# Nanobody substitutions against phosphocarrier protein NPr

The target was phosphocarrier protein NPr from Alphaproteobacteria.

Target sequence: MQDTYSERFEIINEKGLHARAAAKLVETVERYDATAEIFKDGLQACGNSIMGLLMLAASRGTFIDVNTNGNQAKDLSEAIGVLIAARFGEDF

Starting nanobody, numbered sequentially along the chain: DVQLVESGGGLVQPGGSLRLSCAASGFTINDYNMSWFRQAPGKEREFIGAIYRNSDSTYYADSEKGRFTISRDNSKNTLYLQMNSLRPEDTAVYYCAAARRGFVRREETYDYWGQGTLVTVSS

This is the structural model for those sequences.
Amino acid sequence: MQDTYSERFEIINEKGLHARAAAKLVETVERYDATAEIFKDGLQACGNSIMGLLMLAASRGTFIDVNTNGNQAKDLSEAIGVLIAARFGEDF
Amino acid sequence: DVQLVESGGGLVQPGGSLRLSCAASGFTINDYNMSWFRQAPGKEREFIGAIYRNSDSTYYADSEKGRFTISRDNSKNTLYLQMNSLRPEDTAVYYCAAARRGFVRREETYDYWGQGTLVTVSS
């Protein structure tokens, strides 16, 4: 029986959740035995959908709420946090 | 000062319906994962369901699917539990709870709890 892990993250990279950042987020989600739903300002996206993530328009200084579910729900949530804190691997 | 106050409990006949309210003060409920738990006499407190922060998405314990509905009214800063088709085994003290993060089914996740409201289902 699976539980949902809930966490909020601030977007801190200059370009926000743009195409390359969204692709890295999807890649991260796909490494875990878990799924993610991501929410911003009444919009929702699946963590494995680059197009859905782009539609969130999550710019620097905004927050996303991430709900993960599955055997590795907390591990995935922490990995997403690390990715965001590392600015999706971008210098800015 | 953070406070959660449940109301709406009472005596109801089997097959009946009841709506519980949880009025929050000191914080905005939309910023929290909000949940309902219950504790029957002599039993451990059990998770009923949750509504996620900043979302209309809900999650229910398997045993409660289809009979109970959680909703939130942000303008009144109030959480609701609509209970239908009530049974004697639903007799319990019902609690609302709030957490910013963590596993939503676990009691340990929740920082704020109401005092509870008693629901008695009996002929």

All structures and binding outcomes here were computed predictions, and none was measured in an experiment.

## 1. R53->Y

With R53->Y in CDR2, the nanobody was predicted to bind much worse than the starting design, which remained the baseline. R53 had formed a salt bridge with target D65 while lying against target R8, despite their like charges. The mutant could not be placed reliably on the target. Tyrosine removed the charge conflict, but losing the salt bridge probably mattered more.

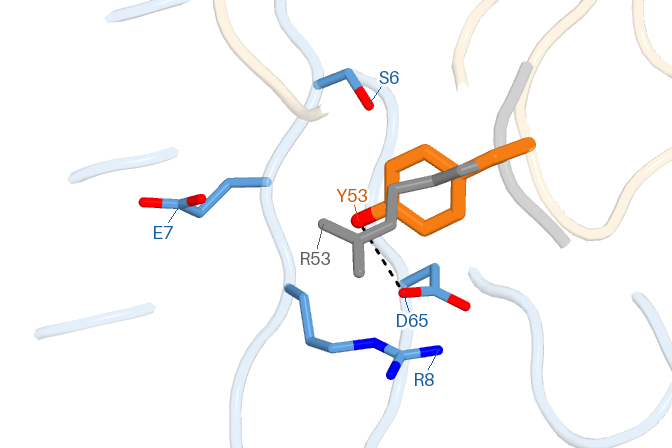
R53->Y near target S6, E7, R8 and D65, with the old side chain in gray, the new one in orange and target residues in blue. The close-ups each come from a single predicted structure, whose polar contacts are dashed; the description keeps to bonds found in a majority of the models.

## 2. G102->I/R106->Y

Computed binding fell sharply with G102->I/R106->Y, both in CDR3. G102 had made a backbone-to-backbone hydrogen bond with target S6, whereas R106 had only grazed target D3. No dependable binding geometry emerged for the mutant. A branched side chain may have been hard to fit where the backbones met, although this pair did not separate the two substitutions.

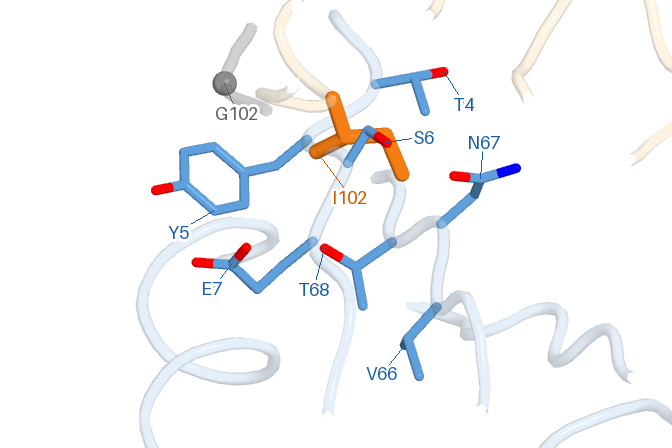
G102->I laid onto the baseline pose, with target T4, Y5, S6, E7, V66, N67 and T68.

## 3. Y52->L/R106->K

The mutant Y52->L/R106->K, spanning CDR2 and CDR3, was predicted to bind better and became the baseline. Y52 had hydrogen-bonded to target T4 and rested against target T4 and N67, and the smaller leucine kept only the N67 contact. K106 had no persistent partner, giving up the arginine's faint contact with target D3.

Nearby, binder S57 gained a hydrogen bond to target E37, binder R101 gained one to target Y5, and binder Y59 settled against target T4. Hydrogen bonds were lost from Y59 to the backbone of target Q2, and from the backbones of binder V104 and R105 to target D3. Removing the ring may have let CDR2 sit more comfortably, but neither substitution was tested alone.

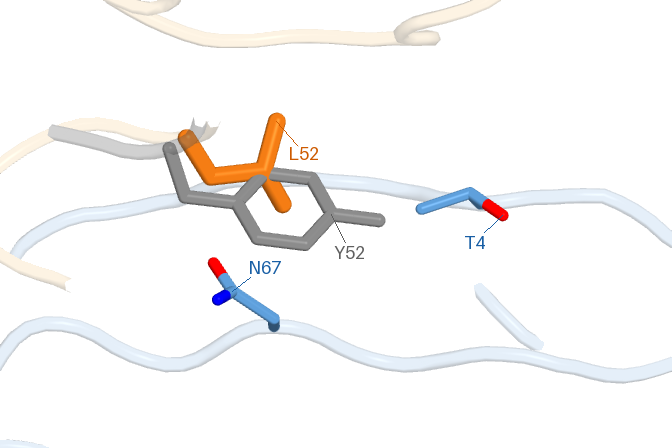
Y52->L beside target T4 and N67.

## 4. G102->L

G102->L in CDR3 sent computed binding far below the new baseline. Glycine had paired its backbone with that of target S6, and the leucine mutant had no trustworthy placement. This single substitution suggested that the close approach needed either the absence of a side chain or the backbone angles that glycine readily adopts.

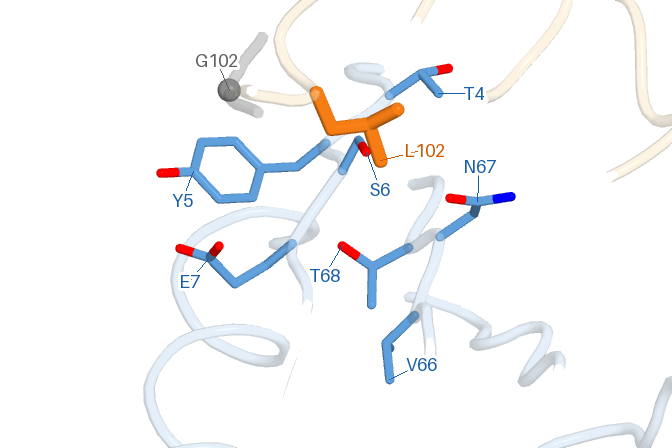
G102->L superimposed on the baseline pose, among target T4, Y5, S6, E7, V66, N67 and T68.

## 5. L52->I/Y59->L

Predicted binding was about unchanged by the CDR2 pair L52->I/Y59->L, so the baseline stayed. Residue 52 switched its contact from target N67 to target T4. Y59 had leaned on T4 and hydrogen-bonded to target E37, while L59 only brushed target D3 and T4.

Binder R53 moved away from target R8 and gained hydrogen bonds to the backbones of target E7 and V66, while binder N54 lost its bond to target D65. The gains and losses may have roughly cancelled.

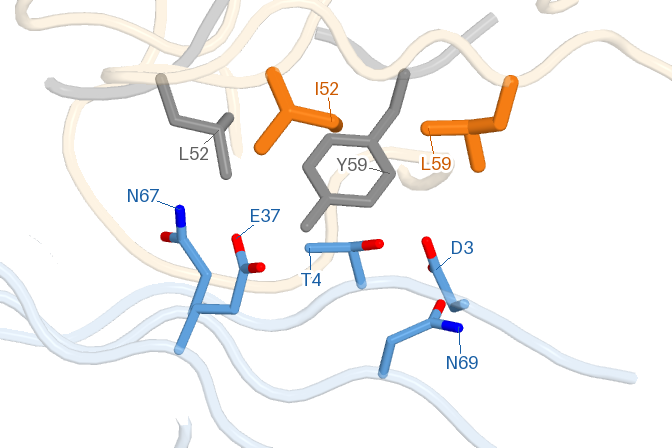
L52->I/Y59->L with target D3, T4, E37, N67 and N69.

## 6. V104->T

The CDR3 mutant V104->T was predicted to bind much worse. V104 had lain against target T4 and shared a backbone hydrogen bond with it, but the mutant's position on the target was uncertain. Threonine has nearly the shape of valine, with a hydroxyl replacing a methyl group, so the result pointed to a need for nonpolar character here.

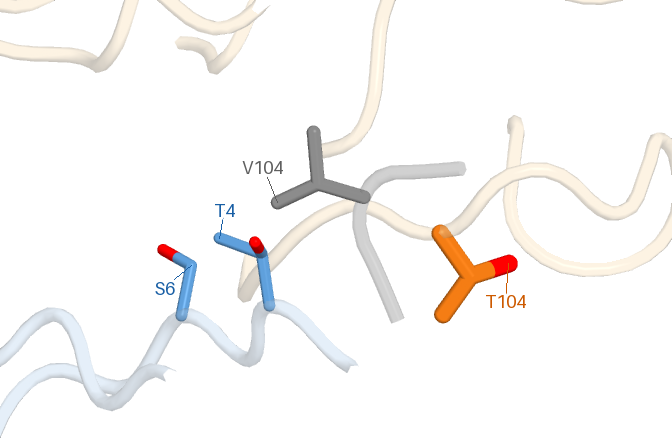
V104->T laid onto the baseline pose beside target T4 and S6.

## 7. L52->V/R53->E

A large drop in computed binding followed L52->V/R53->E in CDR2. L52 had touched target N67 and R53 had paired with target D65, but no reliable complex was obtained for the mutant. Glutamate might have suited nearby target R8, yet it would also have faced the negative charge of D65. That repulsion was a plausible cause, though the shorter residue at 52 could have contributed.

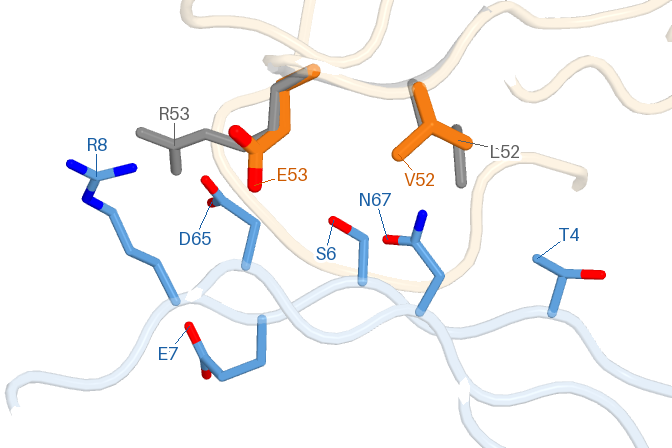
L52->V/R53->E overlaid on the baseline pose, with target T4, S6, E7, R8, D65 and N67.

## 8. F103->P

F103->P in CDR3 lowered computed binding greatly. The phenyl ring had spread across target D3, Y5 and K74, whereas proline reached only Y5. Binder R53 also lost its close packing with target D65, and binder R101 its hydrogen bond to target Y5. Proline probably covered too little of this surface, and its rigid backbone may have strained the loop.

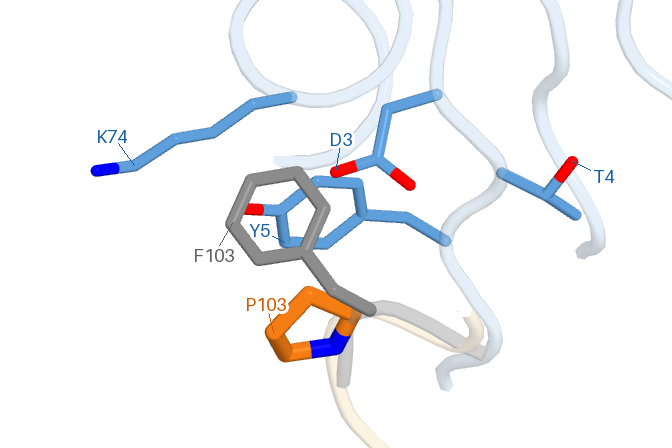
F103->P near target D3, T4, Y5 and K74.

## 9. R105->G

With R105->G in CDR3, computed binding held roughly level, and the substitution was not carried forward. Arginine had made only marginal contact with target T4, while glycine formed a backbone hydrogen bond to target D3. Binder Y59 gained contacts with target Q2 and D3, and binder R101 lost its bond to target Y5. The side chain at 105 appeared dispensable.

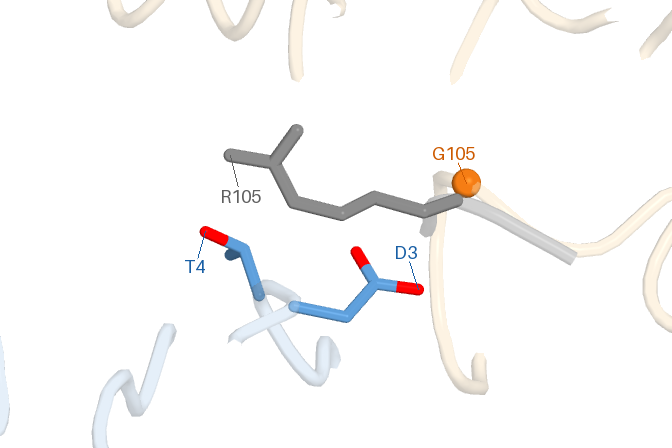
R105->G beside target D3 and T4.

## 10. G102->D/F103->T

The adjacent CDR3 substitutions G102->D/F103->T gave a mutant predicted to bind far worse. G102 had bonded to the backbone of target S6, and F103 had covered target D3, Y5 and K74. The new contacts could not be assigned with confidence. Adding a charged side chain at the backbone pairing and removing the aromatic ring could each have been damaging.

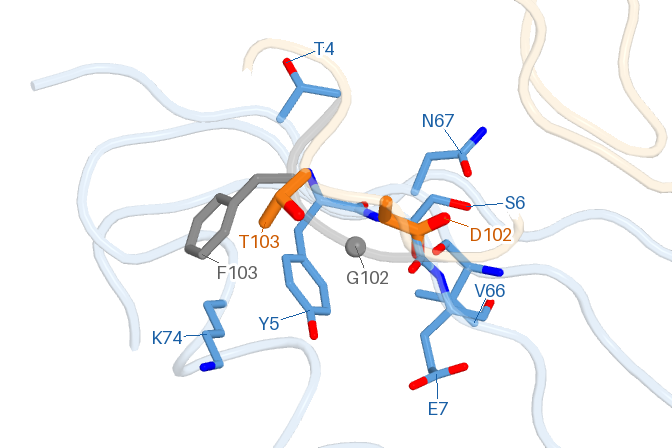
G102->D/F103->T laid onto the baseline pose, with target T4, Y5, S6, E7, V66, N67 and K74.

## 11. S55->W

Computed binding went down steeply with S55->W in CDR2. Serine had touched target F39. Tryptophan kept that contact, extended to target G42 and Q44, and hydrogen-bonded to Q44. However, binder R53 no longer fitted closely against target R8 and D65, and binder S57 lost its bond to target E37. The bulky ring seemed to gain its contacts by displacing more useful neighbours.

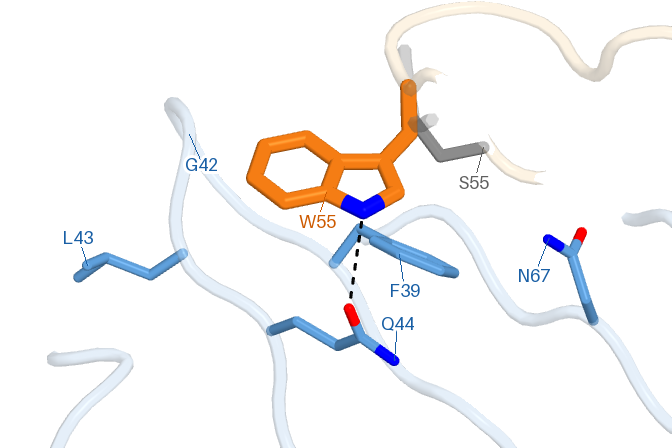
S55->W with target F39, G42, L43, Q44 and N67.

## 12. R101->N

R101->N in CDR3 was predicted to make binding much worse. Arginine had lain along target E7, formed a salt bridge with it and hydrogen-bonded to target Y5. The mutant yielded no credible binding arrangement. Short, neutral asparagine probably had neither the reach nor the charge to replace those interactions.

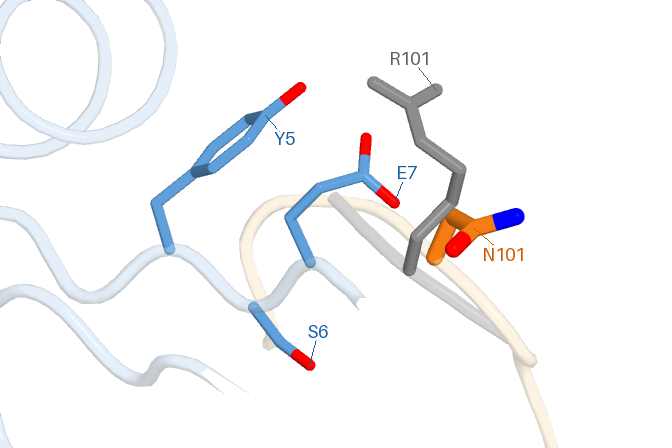
R101->N superimposed on the baseline pose near target Y5, S6 and E7.

## 13. R101->L

The mutant R101->L, at the same CDR3 position, was predicted to bind worse than the baseline. Leucine rested against target S6 and E7 but could supply neither the salt bridge to E7 nor the hydrogen bond to target Y5. Binder R105 gained a bond to target T4, while binder R53 loosened against target R8 and D65. The loss was smaller than with asparagine, suggesting that nonpolar contact replaced part of arginine's contribution.

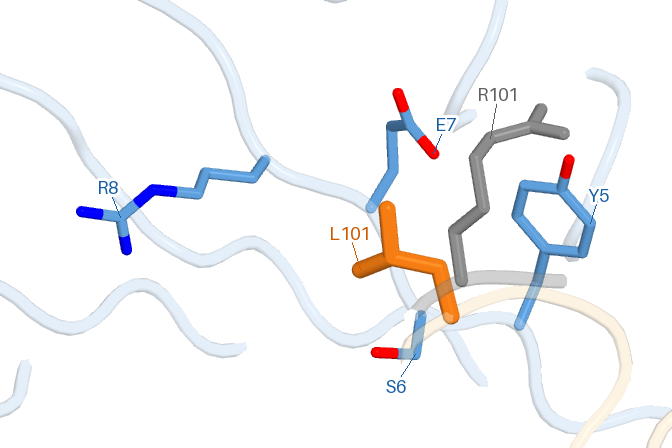
R101->L with target Y5, S6, E7 and R8.

## 14. N54->Y/R101->Y

N54->Y/R101->Y, in CDR2 and CDR3, brought a large fall in computed binding. Y54 retained asparagine's contact and hydrogen bond with target D65 and also reached target F39. Y101 lay across target S6, E7 and R8, without the former salt bridge or the bond to target Y5. Binder L52 and R53 changed partners too. Losing the charge at 101 fitted the earlier results, but a cost from Y54 could not be excluded.

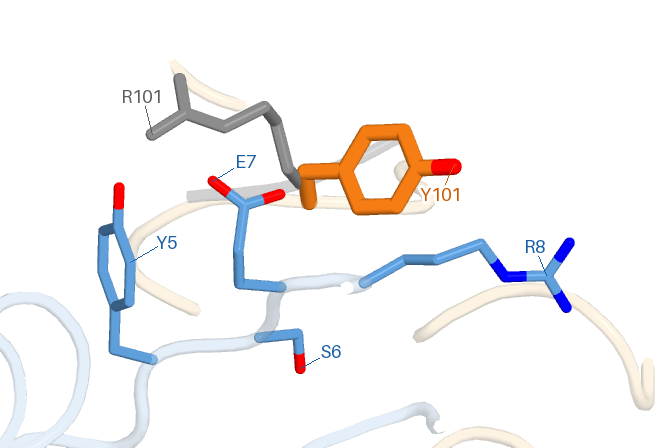
R101->Y beside target Y5, S6, E7 and R8.

## 15. S57->M

Computed binding went down with S57->M in CDR2. Serine's hydrogen bond to target E37 gave way to methionine lying against target E37 and F39, and binder R101 lost its bond to target Y5. A small hydroxyl probably suited the carboxylate better than a long nonpolar chain did.

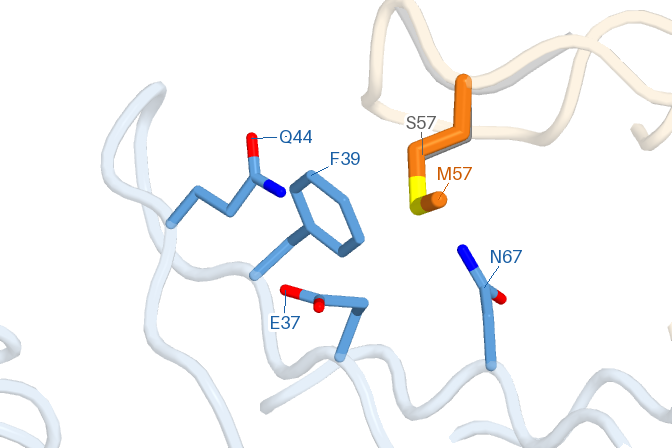
S57->M near target E37, F39, Q44 and N67.

## 16. S55->V/F103->V

The mutant S55->V/F103->V, altered in CDR2 and CDR3, was predicted to bind much worse. V55 touched target F39 as serine had, while V103 kept target D3 and Y5 but fell short of K74. Binder R105 gained a salt bridge to target D3, and binder R53 lost close packing with target D65. Reduced coverage at 103 was a likely factor, although extra bulk at 55 may also have hurt.

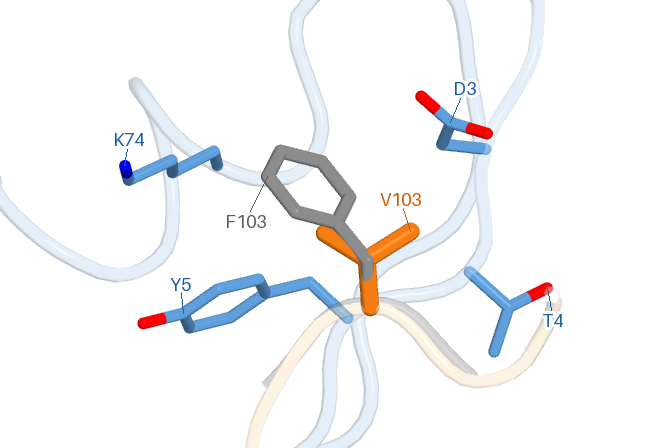
F103->V with target D3, T4, Y5 and K74.

## 17. F103->P/K106->R

For F103->P/K106->R in CDR3, computed binding was far below the baseline. Proline again contacted only target Y5, giving up target D3 and K74. R106 formed a salt bridge with D3 where lysine had lacked a stable partner, and binder R105 hydrogen-bonded to target T4. Since F103->P alone had also caused a large predicted loss, these polar additions apparently could not make up for the ring.

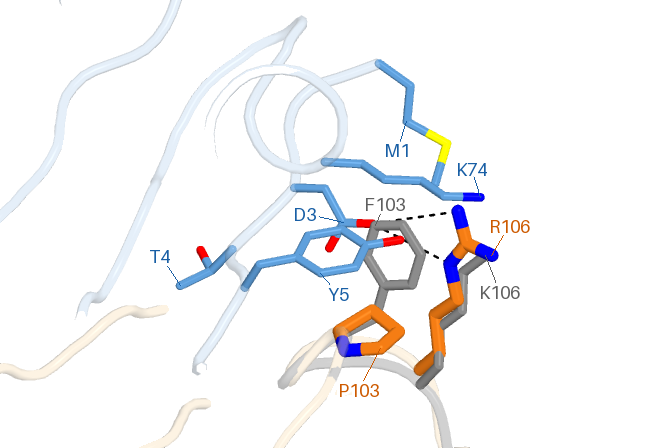
F103->P/K106->R near target M1, D3, T4, Y5 and K74.

## 18. L52->H/R53->H

L52->H/R53->H in CDR2 reduced computed binding sharply. H52 kept leucine's contact with target N67, added a hydrogen bond to it and touched target T4. H53 bonded to target S6 and stayed against target D65, but the salt bridge was gone. CDR3 contacts also shifted, with binder V104 and R105 gaining backbone bonds to target D3. Histidine is mostly neutral, so the missing charge at 53 was a reasonable explanation, though it was not isolated here.

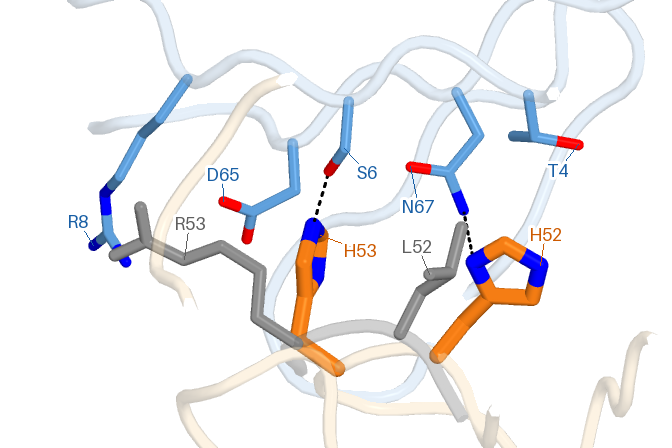
L52->H/R53->H with target T4, S6, R8, D65 and N67.

## 19. S55->G

With S55->G in CDR2, computed binding went up, and the mutant became the baseline. Glycine gave up serine's contact with target F39 and made no lasting contact of its own. Neighbouring binder N54 now lay against F39 and moved its hydrogen bond from target D65 to target N67, while binder V104 gained a backbone bond to target D3. Binder L52 left N67, and binder R53 sat less closely against D65 but kept the salt bridge.

Glycine may have supplied the room or flexibility for N54 to settle, consistent with the large predicted loss when tryptophan occupied this position.

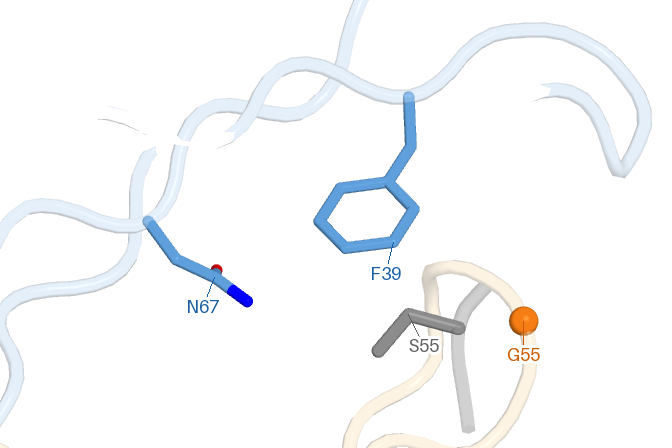
S55->G beside target F39 and N67.

## The final design

The best design carried Y52->L/S55->G/R106->K. It was predicted to bind much better than the starting nanobody, and its interface was modelled with confidence.

Final sequence: DVQLVESGGGLVQPGGSLRLSCAASGFTINDYNMSWFRQAPGKEREFIGAILRNGDSTYYADSEKGRFTISRDNSKNTLYLQMNSLRPEDTAVYYCAAARRGFVRKEETYDYWGQGTLVTVSS

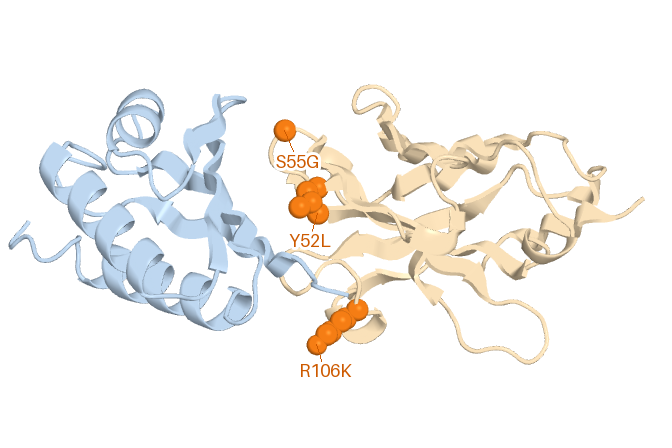
The whole final complex, with the target in pale blue, the binder in pale orange and side chains that differ from the start as orange spheres.

## What this target wants from a binder

The predictions favored a CDR3 lying along the target's first strand, with binder G102 and V104 pairing backbone to backbone with target S6 and T4. The preferred side chains were a long, positive arginine at 101 for target E7, none at 102, an aromatic ring at 103 spanning target D3, Y5 and K74, and a nonpolar valine at 104. Position 105 tolerated losing its side chain, and K106 made no steady contact.

In CDR2, the predictions favored arginine at 53 for its salt bridge to target D65, even with target R8 nearby. Glycine was preferred at 55, next to an N54 that engaged target F39, D65 and N67. Serine did better than methionine at 57, while positions 52 and 59 tolerated a joint change to other aliphatic residues.

The changes to avoid, as computed, were removing the positive charge at 53 or 101, adding bulk at 55 or 102, shrinking the ring at 103 and making 104 polar. New contacts elsewhere did not compensate for disturbing these positions.